Client: The target is a VapC45 PIN like domain-containing protein from Sphaerotilaceae: MKVMFDNNLSETIARAISVLSEEKDLAERVVHLQEVFPAHMADTAWMDGLGAQGSCWVVITRDQLSKRAGEERKAIRRNGLIAYVLDNQWASQTFWPMASRLVDWWPLIVQHARTARAGVYRVPWKMGTARQLTSC

The starting binder is a nanobody: QVQLQESGGGLVQAGGSLRLSCAASGSTSSIIIMGWYRQAPGKEREFVAGILSNGYTGYADSVKGRFTISRDNDTVYLQMNSLKPEDTAVYYCAAISLNLRGYGGGPDYWGQGTQVTVSS

This is the structural model for those sequences.
Amino acid sequence: MKVMFDNNLSETIARAISVLSEEKDLAERVVHLQEVFPAHMADTAWMDGLGAQGSCWVVITRDQLSKRAGEERKAIRRNGLIAYVLDNQWASQTFWPMASRLVDWWPLIVQHARTARAGVYRVPWKMGTARQLTSC
Amino acid sequence: QVQLQESGGGLVQAGGSLRLSCAASGSTSSIIIMGWYRQAPGKEREFVAGILSNGYTGYADSVKGRFTISRDNDTVYLQMNSLKPEDTAVYYCAAISLNLRGYGGGPDYWGQGTQVTVSS
């Protein structure tokens, strides 16, 4: 699978996840949006770009995707993308706790993505005992 | 792999125009974005314009309305109009591929650059 990290997430964390994913063969390609797509390009444009390539893409973002009349959520679905939205509690975290928690979630995200339908899923800050990813 | 060859740079007076070309060769089917970056003396390399494989375009604020990026197969063009002395830089063609493994934190391929000089 191929993974896109949104520009509101650390390039360093995305790179670390890429290295860990290679070691465990979880993801073949990890890309950071700010380093790949120009910052002034609309989210739907790069989402349509990913869909045109015909690859299965996973998107990791802190953007709740609730603005612009849901155009980004529509673009995600029409392009067969699987988006994981880090909930609002992630925004109040400093670097090291956020990095650590994302590493803890990462194998579960990858496992979920292998059978998930295209759409948007919430990643709660608290993992809980169920450790479940829910459609939102 | 992919090779990028720029052409079209040169000296032009302020208010003038230039058209840059970038020819891509090699394993080009995996390229999702081709684009242009520039680096002025003493500054960091900065994004100018990009075009996705599906035709979508994006521009830096400093060039919007003056520069137009376009693509014909594996050749990308940058039409630069209303040039200003501040546009003086080495312009680099760049490409991003989806078929590479590991981390992609920026363009995977770069051209050698072409000088654009805008005199006042």

How does it sit on the target?

Consultant: It has no reliably predicted placement. Every structure and every shift in binding discussed here is computed, not measured. Residues are numbered sequentially along each chain, without an antibody scheme, and each variant is compared with the template, the best design so far.

Client: What does p.Ser97Asp do in the binder's CDR3?

Consultant: Without a settled pose, Ser97 has no contacts to assign. The variant ranks better and becomes the template. Asp97 hydrogen-bonds through its backbone to target Arg29. A negative charge near that arginine may help, though a backbone bond alone does not explain a preference for aspartate.

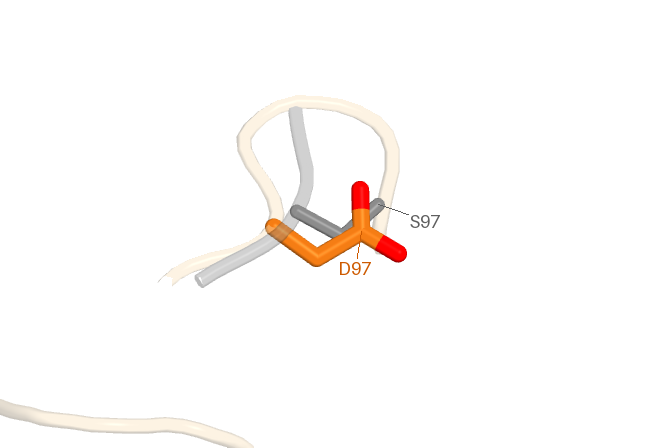
The p.Ser97Asp site, old side chain gray and new orange; target residues are blue in close-ups, but none is near enough to appear here. Each close-up shows one of several predicted models, with close polar atoms joined by dashes; the text goes by what most predictions agree on, which may be fewer bonds.

Client: What about p.Tyr103Lys + p.Gly106Asn in the same loop?

Consultant: Tyr103 rests against target Ala14, Arg15, Ser18 and Val30, with a backbone hydrogen bond to Ser18, while Gly106 has no lasting contact. This pair ranks worse, and its placement is uncertain. Losing the ring against the target's helix is a plausible cause, but the two changes cannot be separated.

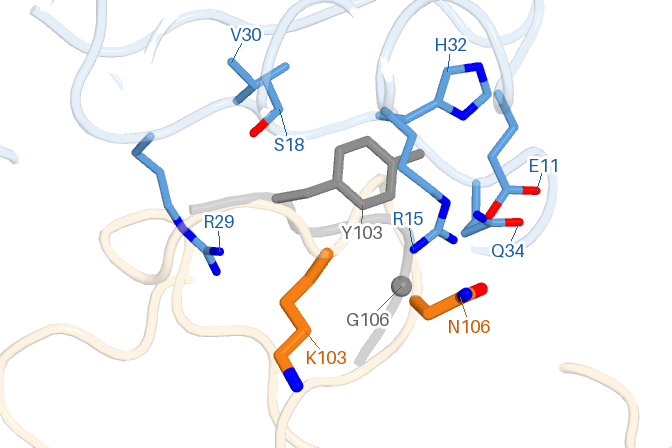
The p.Tyr103Lys + p.Gly106Asn variant laid onto the template's pose, near target Arg15, Ser18 and Val30.

Client: And p.Arg101Tyr + p.Tyr103Lys?

Consultant: Binder Arg101 forms a salt bridge with target Asp25 and lies against Glu28, and the binder's Tyr103 sits as before. The result ranks far worse, with no dependable pose. It probably suffers from giving up a charge pair along with the aromatic packing.

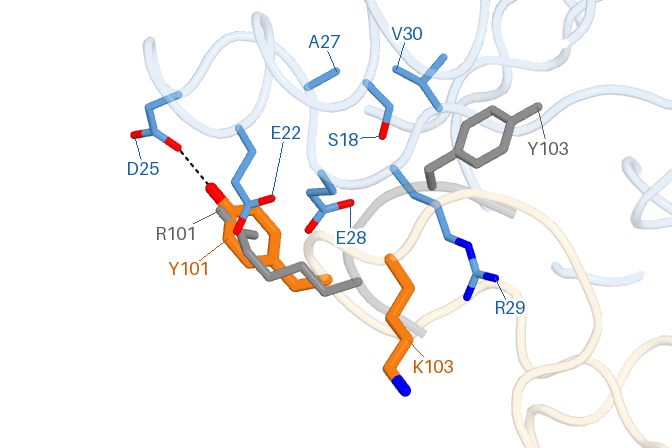
The p.Arg101Tyr + p.Tyr103Lys changes beside target Ser18, Asp25, Glu28 and Val30.

Client: How does p.Gly102Arg + p.Gly104Asp fare?

Consultant: Both CDR3 glycines hydrogen-bond backbone to backbone with the target, Gly102 to Glu28 and Val30, and Gly104 to Val30. Replacing them ranks worse and leaves the binder without a clear position. Glycine allows backbone shapes that other residues resist, so either change might disturb this pairing along the target's strand.

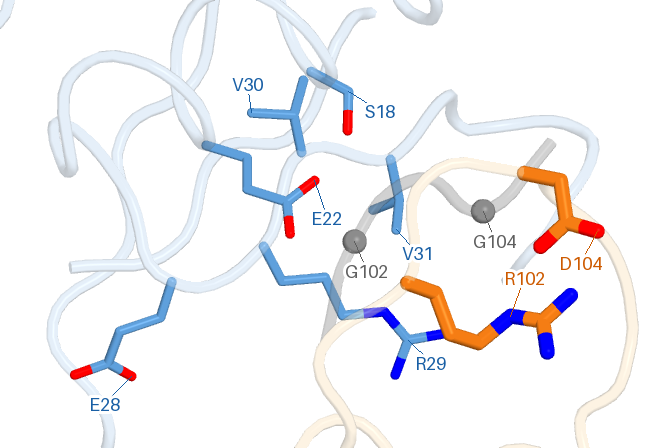
The p.Gly102Arg + p.Gly104Asp changes with target Glu28, Arg29, Val30 and Val31.

Client: What happens with p.Leu98Lys + p.Asn99Arg?

Consultant: In CDR3, Leu98 nestles against target Gln53 and Trp57 and makes a backbone hydrogen bond to Lys2. Binder Asn99 also hydrogen-bonds to that lysine. The variant ranks far worse and cannot be placed with confidence. Two added positive charges may be repelled by target Lys2, and lysine is probably a poor substitute for leucine against tryptophan.

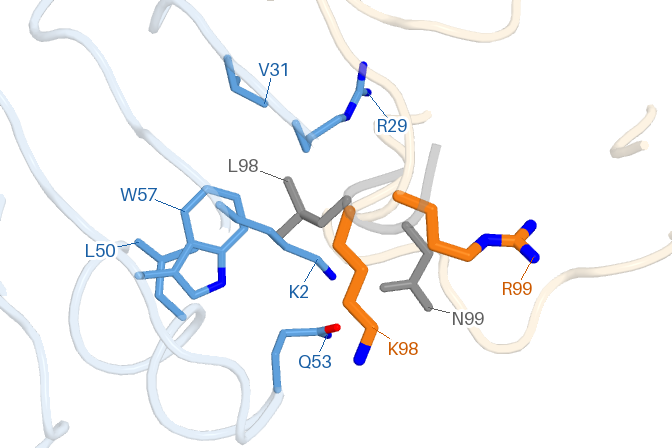
The p.Leu98Lys + p.Asn99Arg variant overlaid on the template's pose, near target Lys2, Gln53 and Trp57.

Client: And p.Ile51Pro, in CDR2?

Consultant: Ile51 makes no consistent contact with the target. Proline here ranks far worse, and the pose becomes unreliable. Direct contacts do not explain this. Proline restricts the backbone and removes an amide hydrogen, so it may distort the structure supporting CDR2.

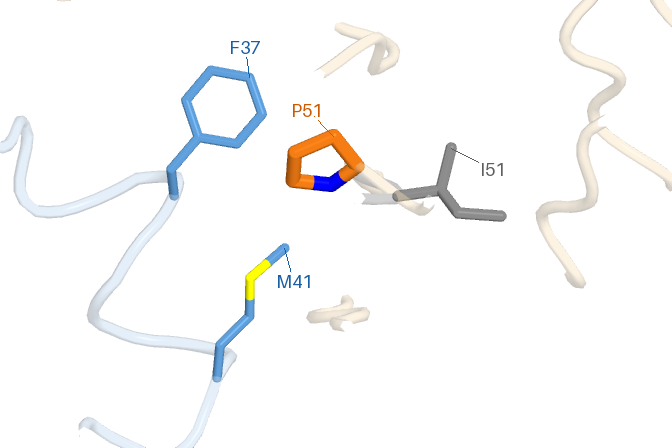
The p.Ile51Pro variant laid onto the template's pose, with target Phe37 and Met41.

Client: What does p.Gly104Ile give?

Consultant: Gly104 has just its backbone pairing with target Val30. The variant ranks about the same, so the template stays. Ile104 keeps the pairing and meets target Arg29, Val31 and Val36. Elsewhere, binder Ile33 reaches target Val36, binder Phe47 reaches target Ala39, and binder Tyr103 hydrogen-bonds to target Glu35. These extra contacts bring no clear gain, perhaps because fitting the side chain carries an offsetting cost.

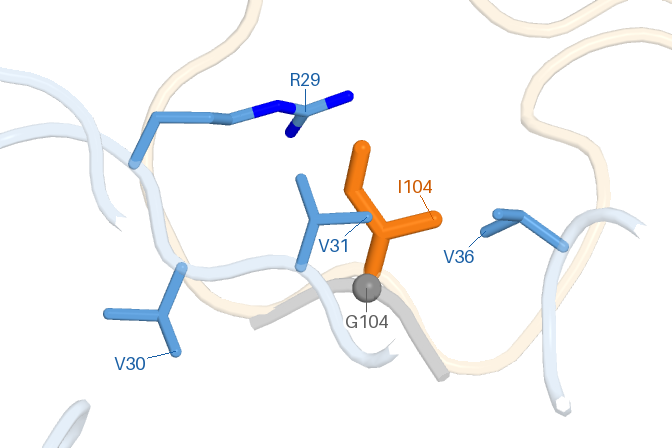
The p.Gly104Ile change among target Arg29, Val30, Val31 and Val36.

Client: How about p.Asn54Tyr + p.Arg101His?

Consultant: Asn54, in CDR2, only grazes target Ala45, Asp48 and Gly49, while binder Arg101 holds the salt bridge to target Asp25. Together the changes rank far worse, with no trustworthy placement. Histidine is shorter than arginine and mostly uncharged, so it probably cannot keep the bridge, though the bulky tyrosine could also be responsible.

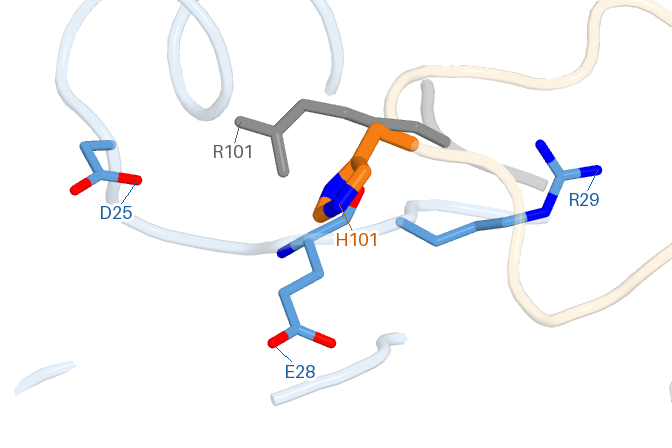
The p.Arg101His change beside target Asp25, Glu28 and Arg29.

Client: And p.Gly105Leu?

Consultant: Gly105, in CDR3, just brushes target Glu11. With leucine the design ranks far worse and has no settled pose. So faint a contact explains little; the loop may need glycine's flexibility or small size here.

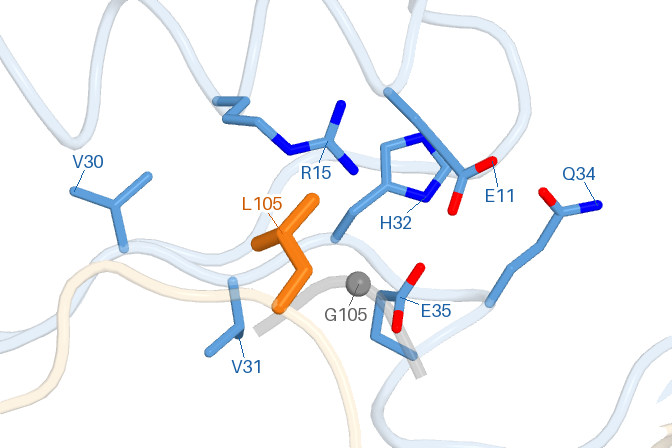
The p.Gly105Leu change with target Glu11, Arg15, His32 and Glu35.

Client: What about p.Tyr103Glu by itself?

Consultant: Tyr103 lies across target Ala14, Arg15, Ser18 and Val30. This variant ranks worse, and where it sits is unclear. As a single change, it shows that the position matters. A charge that might pair with target Arg15 apparently cannot replace the ring's broad surface.

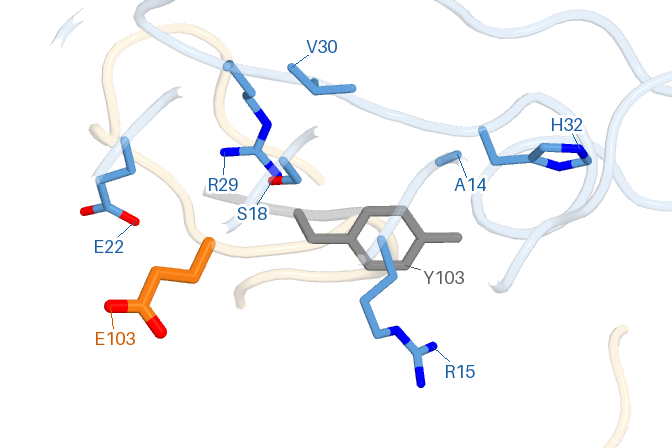
The p.Tyr103Glu change near target Ala14, Arg15, Ser18 and Val30.

Client: What comes of p.Asn54Thr + p.Gly58Ile?

Consultant: In CDR2, Asn54 skims target Ala45, Asp48 and Gly49, and Gly58 hardly reaches target Met41. The pair ranks far better, and both changes join the template. Ile58 fits against target Phe37, Ala39 and Met41, whereas Thr54 has only faint contact with target Asp48, Gly49 and Ala52. Framework Phe47 gains contact with target Ala39, and binder Tyr103 now leans on target Glu35 and hydrogen-bonds to it. Isoleucine covering a hydrophobic patch is the likeliest explanation, although neither change appears alone.

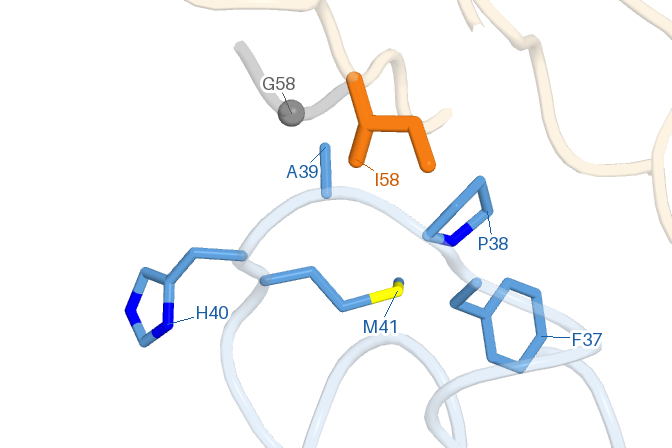
The p.Gly58Ile change with target Phe37, Pro38, Ala39 and Met41.

Client: How does p.Gly104Lys compare with that template?

Consultant: Gly104 still pairs with the backbone of target Val30. Lysine ranks far worse. That bond disappears, Lys104 only brushes target Arg29 and Glu35, and binder Leu98 loses its contact with target Gln53. Since isoleucine is tolerated in the earlier template, the trouble may be a long, positive side chain beside target Arg29 more than the loss of glycine itself.

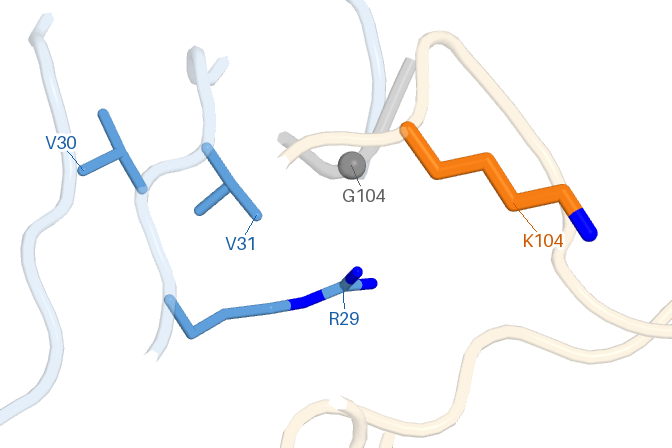
The p.Gly104Lys change beside target Arg29, Val30 and Val31.

Client: And p.Ile32Val + p.Gly105Tyr?

Consultant: Ile32, in CDR1, sits against target Phe37 and Gly49, and binder Gly105 now grazes target Glu35. The combination ranks worse. Val32 keeps target Gly49 but loses Phe37, while Tyr105 settles against target Arg15. Reduced hydrophobic coverage, a stiffer CDR3, or both could outweigh the new contact.

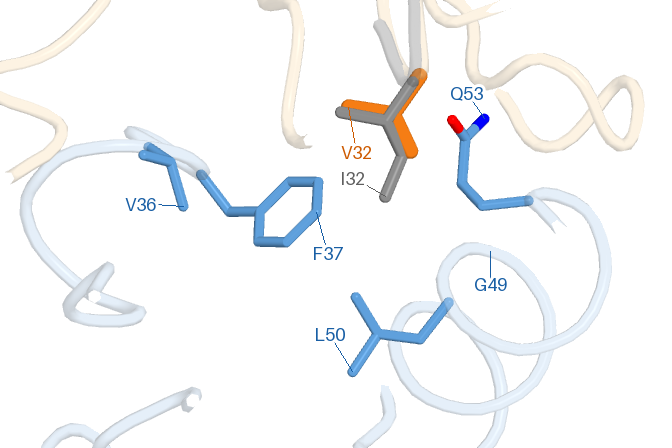
The p.Ile32Val change with target Phe37, Gly49 and Gln53.

Client: What about p.Asn99Trp + p.Gly104Phe?

Consultant: Asn99 hydrogen-bonds to target Lys2, and Gly104 to target Val30. This variant ranks far worse. Trp99 lies against target Lys2 without the hydrogen bond. Phe104 keeps its backbone pairing and contacts target Arg29, Val31, Glu35 and Val36, and binder Ile33 also reaches that Val36. However, binder Phe47 loses target Ala39, and binder Leu98 loses its backbone bond to target Lys2. The large rings may gain local contact by shifting the rest of the interface.

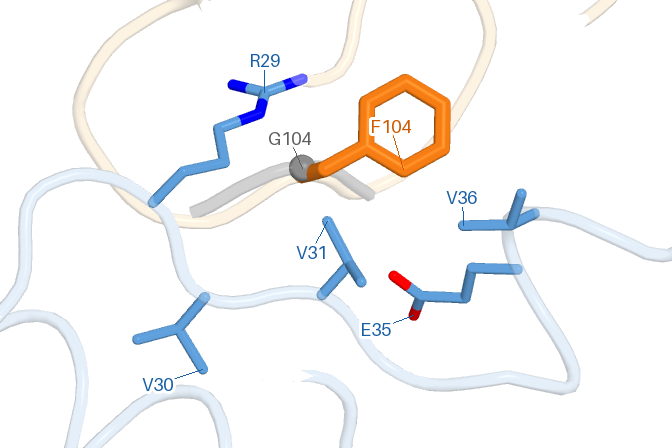
The p.Gly104Phe change among target Arg29, Val31, Glu35 and Val36.

Client: What does p.Tyr56Leu do?

Consultant: Tyr56, in CDR2, covers target Met41 and Ala45. The change ranks far worse. Leu56 retains only the Ala45 contact, which suggests that hydrophobicity is not enough and that the ring's reach to the methionine matters.

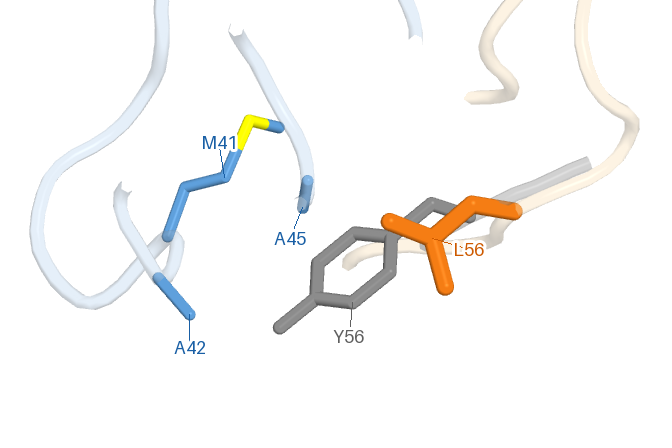
The p.Tyr56Leu change with target Met41, Ala42 and Ala45.

Client: And p.Ser30Gly + p.Asn99Ser?

Consultant: Ser30, in CDR1, has a glancing contact with target Gln53, and binder Asn99 has its hydrogen bond to target Lys2. The pair ranks better and becomes the template. Gly30 still skims target Gln53, and Ser99 only brushes target Lys2, so that hydrogen bond appears dispensable. The contacts do not explain the gain, and neither change can take sole credit.

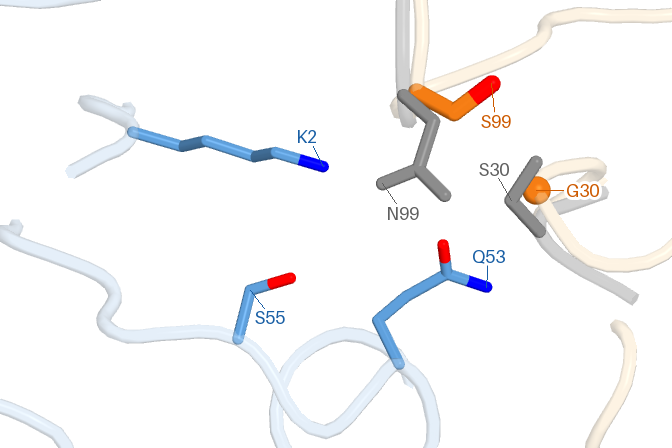
The p.Ser30Gly + p.Asn99Ser changes with target Lys2, Gln53 and Ser55.

Client: Which design is best overall?

Consultant: The one carrying p.Ser30Gly + p.Asn54Thr + p.Gly58Ile + p.Ser97Asp + p.Asn99Ser. It ranks far better than the start and has a confidently predicted interface. Its sequence is: QVQLQESGGGLVQAGGSLRLSCAASGSTSGIIIMGWYRQAPGKEREFVAGILSTGYTIYADSVKGRFTISRDNDTVYLQMNSLKPEDTAVYYCAAIDLSLRGYGGGPDYWGQGTQVTVSS

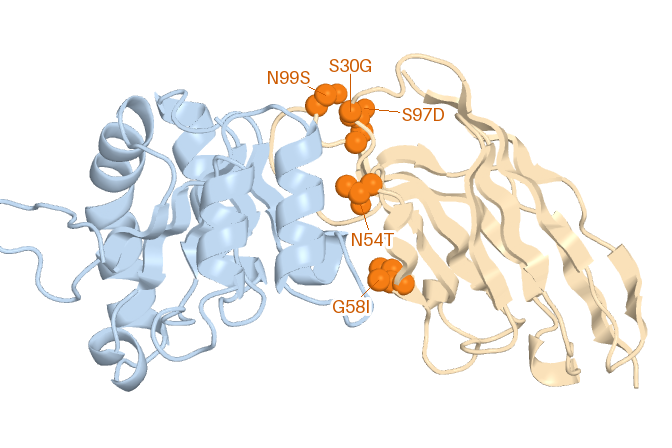
The whole final complex, target pale blue and binder pale orange, with side chains that differ from the start as orange spheres.

Client: So what does this target want from a binder?

Consultant: The predictions favor hydrophobic cover for the target loop from Phe37 to Met41, supplied by binder Ile32, Ile33, Phe47, Leu52, Tyr56 and Ile58. Tyrosine is preferred to leucine at position 56, and a branched hydrophobic side chain appears to suit position 58.

They also favor a CDR3 that follows the target strand around Arg29 and Val30, with backbone bonds from binder Asp97, Leu100, Gly102 and Gly104. Aspartate is preferred to serine at 97. Around that pairing, binder Leu98 offers a hydrophobic side chain to target Trp57, and binder Tyr103 lays a ring against the helix bearing target Arg15. Charges are matched, binder Arg101 with target Asp25 and binder Asp108 with target Arg29. Small residues are well accepted at binder positions 30 and 99.

In the binder, the predictions argue against proline at 51, charged residues at 103 or 104, and bulk at 105. On the weaker evidence of paired changes, they also disfavor replacing Arg101 or putting positive charge at 98 and 99. Extra contacts alone do not ensure better predicted binding, particularly when existing ones are lost.